Fitting a Three-Helix Binder to a Mixed Greasy and Charged Surface

This site poses a problem of contrasts. Its greasy features, chiefly L113, M118, P112 and W109, call for nonpolar side chains that bury them. Around them lie charged residues, E119, E70, R121 and K100, which reward a partner of opposite charge and penalize one of like charge. Loop residues such as S96, N98 and S114 add polar groups that want hydrogen bonds. A binder must satisfy all three without letting one spoil another.

The target is the stage 0 sporulation protein A homolog from Catonella, or perhaps one domain of it. The Spo0A family is best known for controlling entry into sporulation.

Target sequence: MKILHLEDSASKHSEIRSVLLSCGINSDDIVWVTNLTDGIDKIKEAAEKGEHFDLAITDMYYPVEPGGYEEKDTGDKFVEFVKSEGLKLPVIICSSVNIKDGSVLDCVWFSPLSNWEMELRALVEELK

The binder is a 73-residue minibinder with three helices. In the starting model, L8, A12, V49 and F53 lay against the target's L113, while F46 covered L113, S114 and N115. F23 and F42 met M118, F67 met P112 and L113, and R39 and R43 formed salt bridges with E119.

Starting binder: QPLTLAELEEIARRGRRIGNFLFRFYSALGDKRRARATRRFFRRFFAAVQDYFDRMLAAGNEEYREFYYRLNR

Computed backbone of the complex, before any changes:
């Protein structure tokens, strides 16, 4: 199961990665990018090789370009890219802001006050 | 007597730990019914945690306000 993780925070990536590894996802199957452009490029690179991602996990607030400033709607731009390209790629929004978006697989609120670990684990297990 | 933010965070942390142990256990057993029931129970539990946070925020509690701004930058 190949997973794309769009997240500019190394510590948040590390926590989410730990849950994915505990679900039996291979380390080599987790592709971490810190901006939208690199995420789109990874999807295009996989398609060129006849491969695909099975899941994308995206934050909301991260840079569009490498080295750019964080923007509040970058995750929405990623979701729009997936839709506009007609990709059969499940998307989970995993954000510190409690977001509802019916157009994605699910939204997981990443907070010390939420059950984000169990919700993420359940979604991944369902897709396996 | 109202809960401090630290007490609420600890309740959430312990709830998350217990919920994950039960969910993983029932999943390992292949008991999908109990795994789903665990997930539903903890969804309600964390809905109550969120509701308490929202009430304290609406009441103007400074500790809860500071935490809110930290989460939302």

Every structure and every binding outcome described here came from computation; none was measured in a laboratory. Each round altered the running best, which changed only when a variant was predicted to be better.

1. The first round made the replacement F23Y on helix 1. It was predicted to be tolerated, ranking about level with the start, which remained the running best. F23 had packed against the target's M118, R121 and A122, and Y23 kept all three contacts. Tyrosine preserves the aromatic ring, and its added hydroxyl apparently found no new partner.

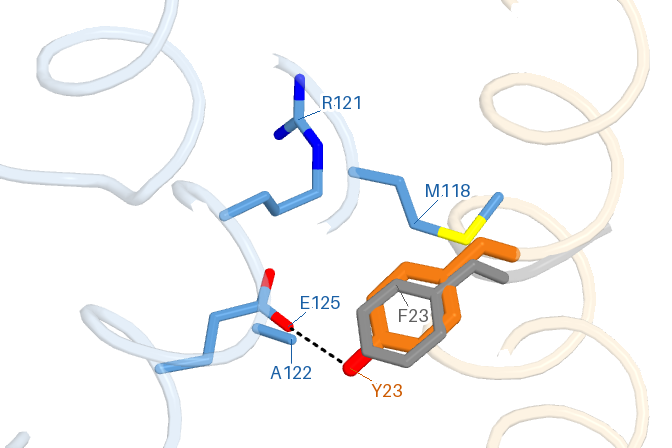
F23Y, with the target's M118, R121 and A122 nearby. Throughout, dashed lines are the polar contacts of just the one model drawn; a bond that most other predictions lack is treated as absent in the text.

2. Next came F46L+R73N, one replacement on helix 2 and one in the C-terminal loop. The pair was predicted to be severely damaging, so the start stayed the running best. F46 had covered the target's L113, S114 and N115, and R73 had packed on Y61 and bridged to E70. The model could not place the variant with confidence, so its new contacts are unknown. Leucine offers less surface than phenylalanine and asparagine lacks arginine's charge; either loss might have mattered, and this round could not separate them.

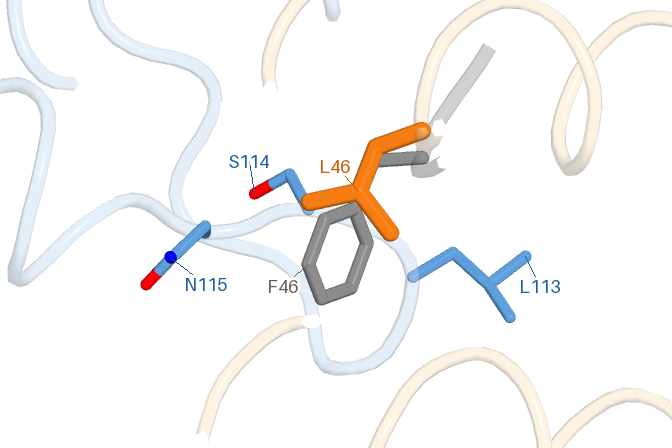
F46L, with the target's L113, S114 and N115.

3. In this round F42A shortened a helix 2 side chain. The variant was less likely to bind, by the model, and was not carried forward. F42 had packed on the target's M118. A42 still touched M118, and the binder's N20 gained a hydrogen bond to the backbone of that residue, but this did not make up the difference. Alanine probably left too little nonpolar surface against M118.

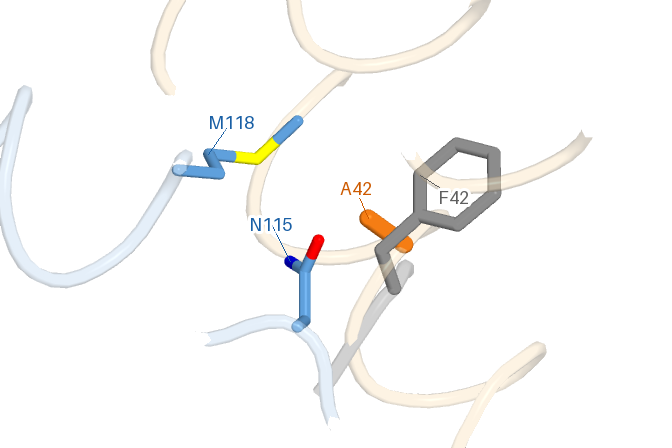
F42A, with the target's N115 and M118.

4. R39H+Q50E changed two helix 2 positions together. The pair was predicted to be advantageous and became the running best. R39 had packed on the target's M118, E119 and A122 and bridged to E119; H39 kept M118 and E119, exchanging the salt bridge for a hydrogen bond. Q50 had only packed on W109, whereas E50 also hydrogen-bonded to N98. Elsewhere, the binder's E9 gained contact with L113 and L71 with S96. The new polar contact at position 50 may have helped, but the two replacements were not tested apart.

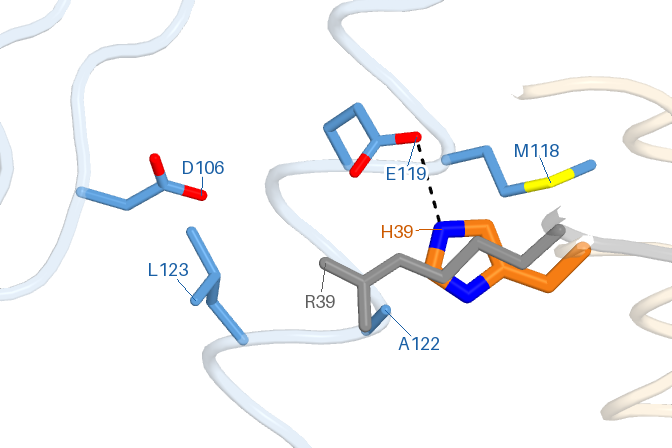
R39H, with the target's M118, E119 and A122.

5. E66R reversed a charge on helix 3. The model called it neutral, and the running best was kept. Neither E66 nor R66 made a steady contact with the target. With no partner in reach, even a full charge reversal probably had little to act on.

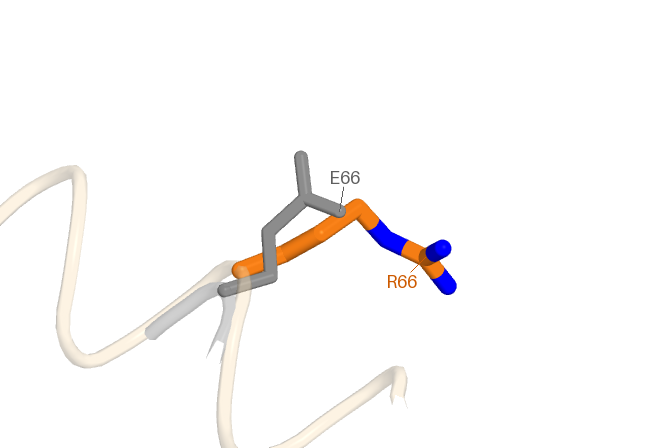
E66R, where no target residue is close enough to be drawn.

6. The replacement here was E50N, at a position altered two rounds earlier. It was predicted to be damaging, and E50 was retained. N50 kept the hydrogen bond to the target's N98 but lost the packing on W109. Other contacts shifted too: the binder's N20 gained a hydrogen bond to N115 and L71 reached W109, while F23 lost M118. Asparagine is shorter than glutamate and uncharged, which may explain the loss at W109. The comparison favors glutamate over asparagine here, but does not show how glutamate compares with the original glutamine.

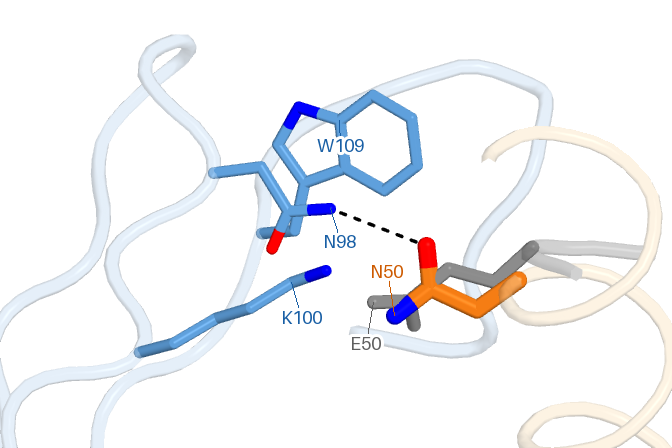
E50N, with the target's N98, K100 and W109.

7. F46W put a larger aromatic side chain on helix 2. By the model, the variant was far less likely to bind, and F46 stayed in the running best. Phenylalanine had packed on the target's L113, S114 and N115; with tryptophan, no reliable placement of the binder emerged. The bulkier ring system may simply have been too large for the space. Since this replacement was made alone, the loss belongs to position 46.

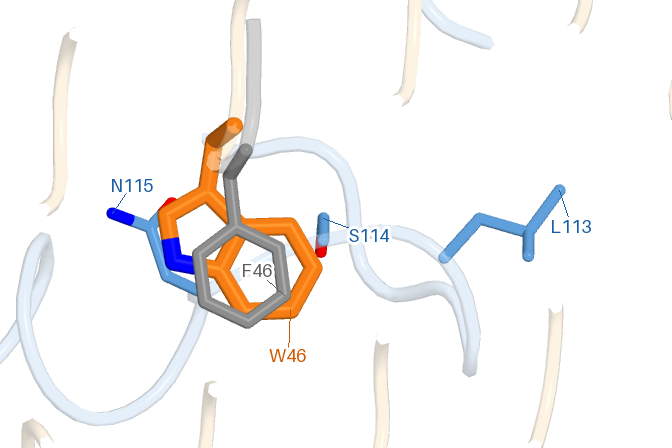
F46W, with the target's L113, S114 and N115.

8. N72M exchanged a polar side chain for a nonpolar one near the end of helix 3. It was predicted to be damaging and was set aside. Both N72 and M72 packed on the target's V97, so the listed contacts do not account for the drop. One possibility is that a longer nonpolar side chain is poorly suited to this partly polar edge.

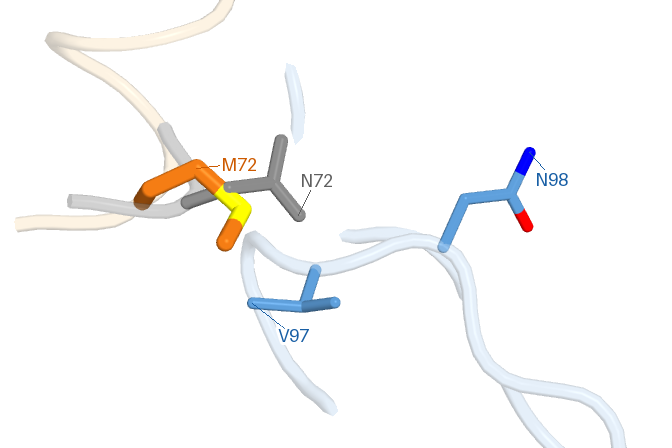
N72M, with the target's V97 and N98.

9. E9S+R43K paired a helix 1 replacement with one on helix 2. Together they were less likely to bind, by the model, and the running best held. E9 had packed on the target's L113, but S9 made only faint contact with P112 and L113. R43 had bridged to E119, while K43, though still positive, scarcely reached it. Contacts also vanished from R16 to N115, F42 to M118 and V49 to L113. Serine's smaller size may have contributed, but the share owed to each replacement is unknown.

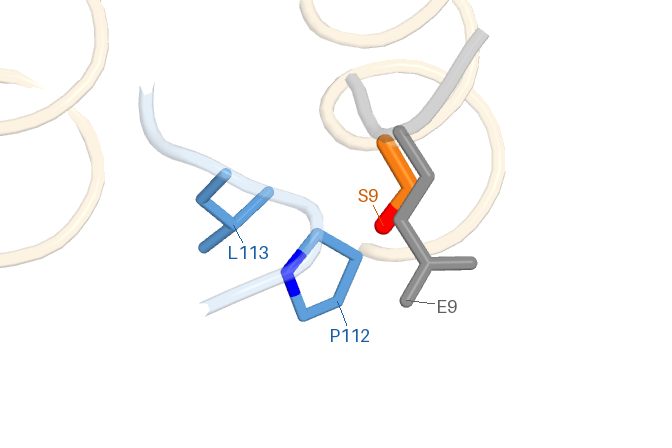
E9S, with the target's P112 and L113.

10. F67Y added one hydroxyl to a helix 3 ring. The prediction was strongly damaging, and F67 was kept. F67 had packed on the target's P112 and L113; Y67 held L113 but lost P112, and the binder's L71 let go of S96. A polar hydroxyl was probably unwelcome against this nonpolar pair.

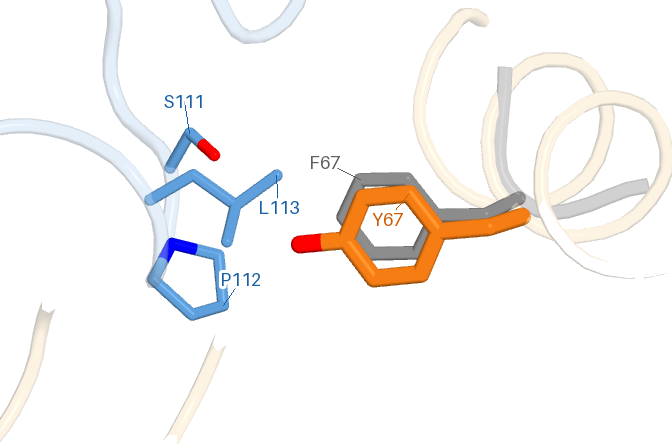
F67Y, with the target's S111, P112 and L113.

11. V49H+R73T altered helix 2 and the C-terminal loop. This pair was also predicted to be severely damaging, leaving the running best unchanged. V49 had packed on the target's L113, which H49 hardly met. R73, by then only grazing Y61, gave way to a threonine with no steady contact. N20 gained hydrogen bonds to N115 and to the backbone of M118, while L71 lost S96. Histidine's polarity may suit L113 poorly, but R73T cannot be excluded as a cause.

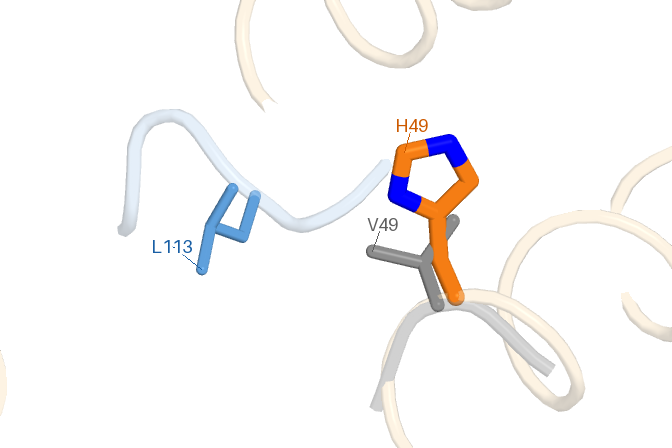
V49H, with the target's L113.

12. F23M returned to helix 1, replacing a ring with a flexible chain. It was predicted to be advantageous and became the running best. F23 had packed on the target's M118 and R121; M23 kept only M118. Meanwhile the binder's R43 gained packing on E119, and R24 no longer sat close to the like-charged R121. Methionine is nonpolar and flexible, so it may have matched M118 better than the rigid ring did.

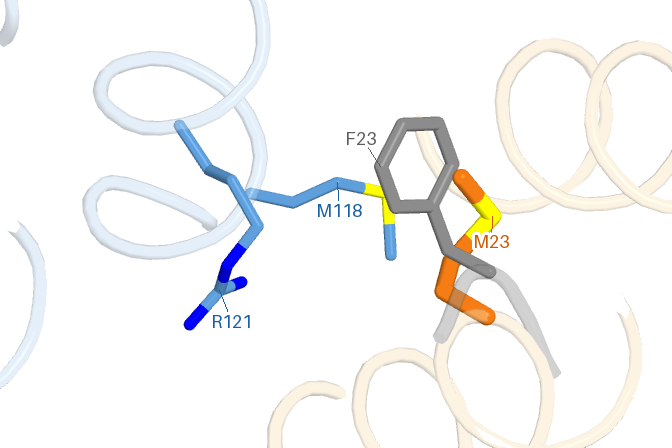
F23M, with the target's M118 and R121.

13. V49Y+L71E replaced one nonpolar residue on helix 2 and another on helix 3. The model predicted severe damage, and neither replacement was adopted. V49 had packed on the target's L113; L71 had packed on S96 and hydrogen-bonded to it through its own backbone. No trustworthy pose was found for the variant. Tyrosine's bulk at position 49 and glutamate's charge at position 71 are both plausible causes, which this round left entangled.

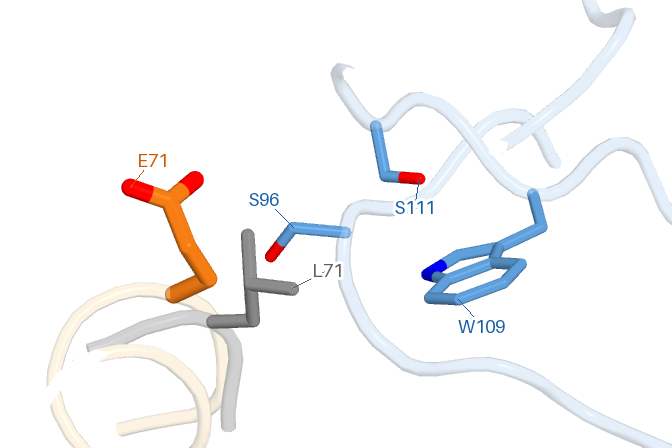
L71E laid onto the earlier design's pose, with the target's S96, W109 and S111.

14. N72L tried a branched nonpolar side chain on helix 3. It was predicted to be damaging, so N72 remained. N72 had touched the target's K72, V97 and N98 lightly; L72 made similarly light contact with Y61 and V97, and R43 lost its packing on E119. As with methionine, a nonpolar side chain seemed a poor exchange for asparagine, though such weak contacts explain little.

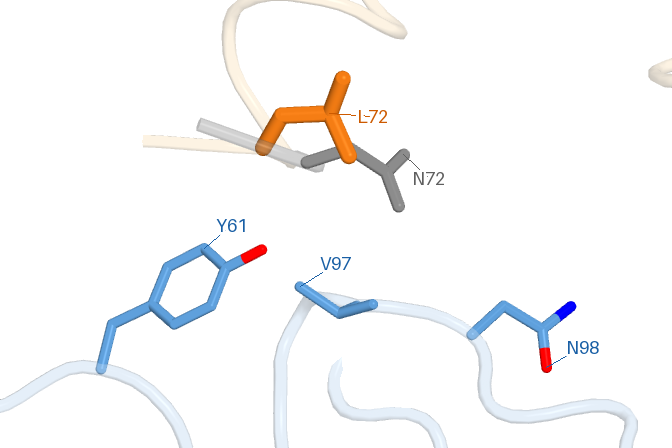
N72L, with the target's Y61, V97 and N98.

15. F67M placed a flexible nonpolar chain on helix 3. The variant was more likely to bind, by the model, and became the running best. F67 had packed on the target's P112 and L113, while M67 kept P112 alone. The contact list therefore does not explain the gain. Methionine does stay nonpolar, unlike the tyrosine tried here before, and its flexibility may have eased the fit.

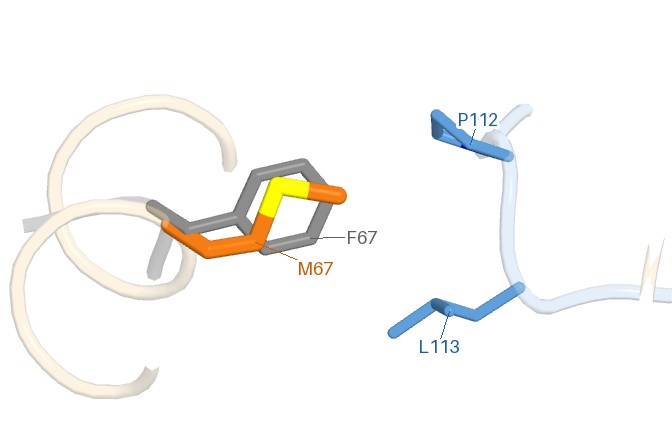
F67M, with the target's P112 and L113.

16. F42W enlarged an aromatic side chain on helix 2. It was predicted to be tolerated, with no real change in rank, and F42 was kept. Both side chains packed on the target's M118. The extra size seems to have found no additional partner.

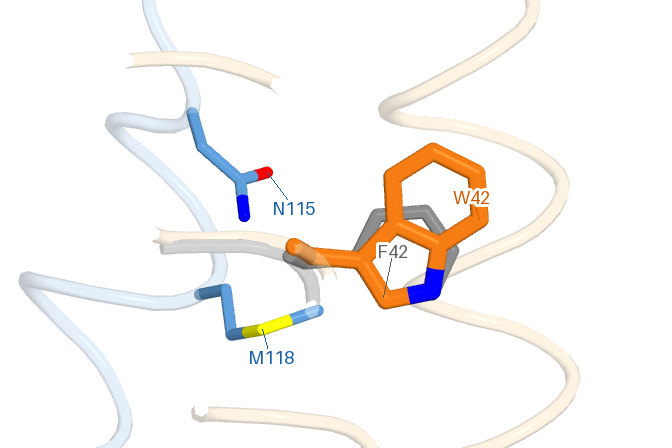
F42W, with the target's N115 and M118.

The best design overall was therefore the product of round 15, carrying F23M, R39H, Q50E and F67M. It was predicted to be far better than the start. In its model, E50 hydrogen-bonded to the target's N98, bridged to K100 and packed on W109, and D54 also bridged to K100.

Final binder: QPLTLAELEEIARRGRRIGNFLMRFYSALGDKRRARATHRFFRRFFAAVEDYFDRMLAAGNEEYREMYYRLNR

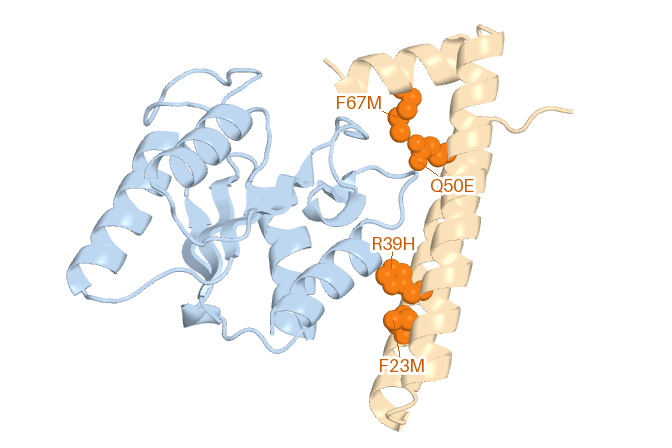
The whole final complex, with the target in pale blue, the binder in pale orange and the side chains that differ from the start as orange spheres.

What this target wants from a binder

The predictions favor a nonpolar core around the target's L113 and M118, shaped closely to fit. Position 46 carried much of it: phenylalanine was favored, and tryptophan alone was severely damaging. Leucine there also failed, but alongside R73N. Position 42 wanted an aromatic side chain, with phenylalanine and tryptophan about equal and alanine worse. Methionine was favored at 23 and 67, but tyrosine was tolerated at 23 and strongly damaging at 67, so a hydroxyl must be judged by its surroundings. Valine is the safe choice at 49, although both alternatives were tested only in pairs.

Around this core, the predictions favor matched polar groups. Glutamate suited position 50, near N98 and K100, better than asparagine did. Histidine at 39 and arginine at 43 both engaged E119, but neither choice was isolated. Asparagine at 72 outranked methionine and leucine, for reasons the contacts leave unclear. Position 66 faced no partner and appeared free to vary.

The things to avoid are oversized side chains at 46, a hydroxyl at 67, lost nonpolar surface at 42 and added grease at 72. A charge at 71 also looks risky, though it was tried only together with V49Y.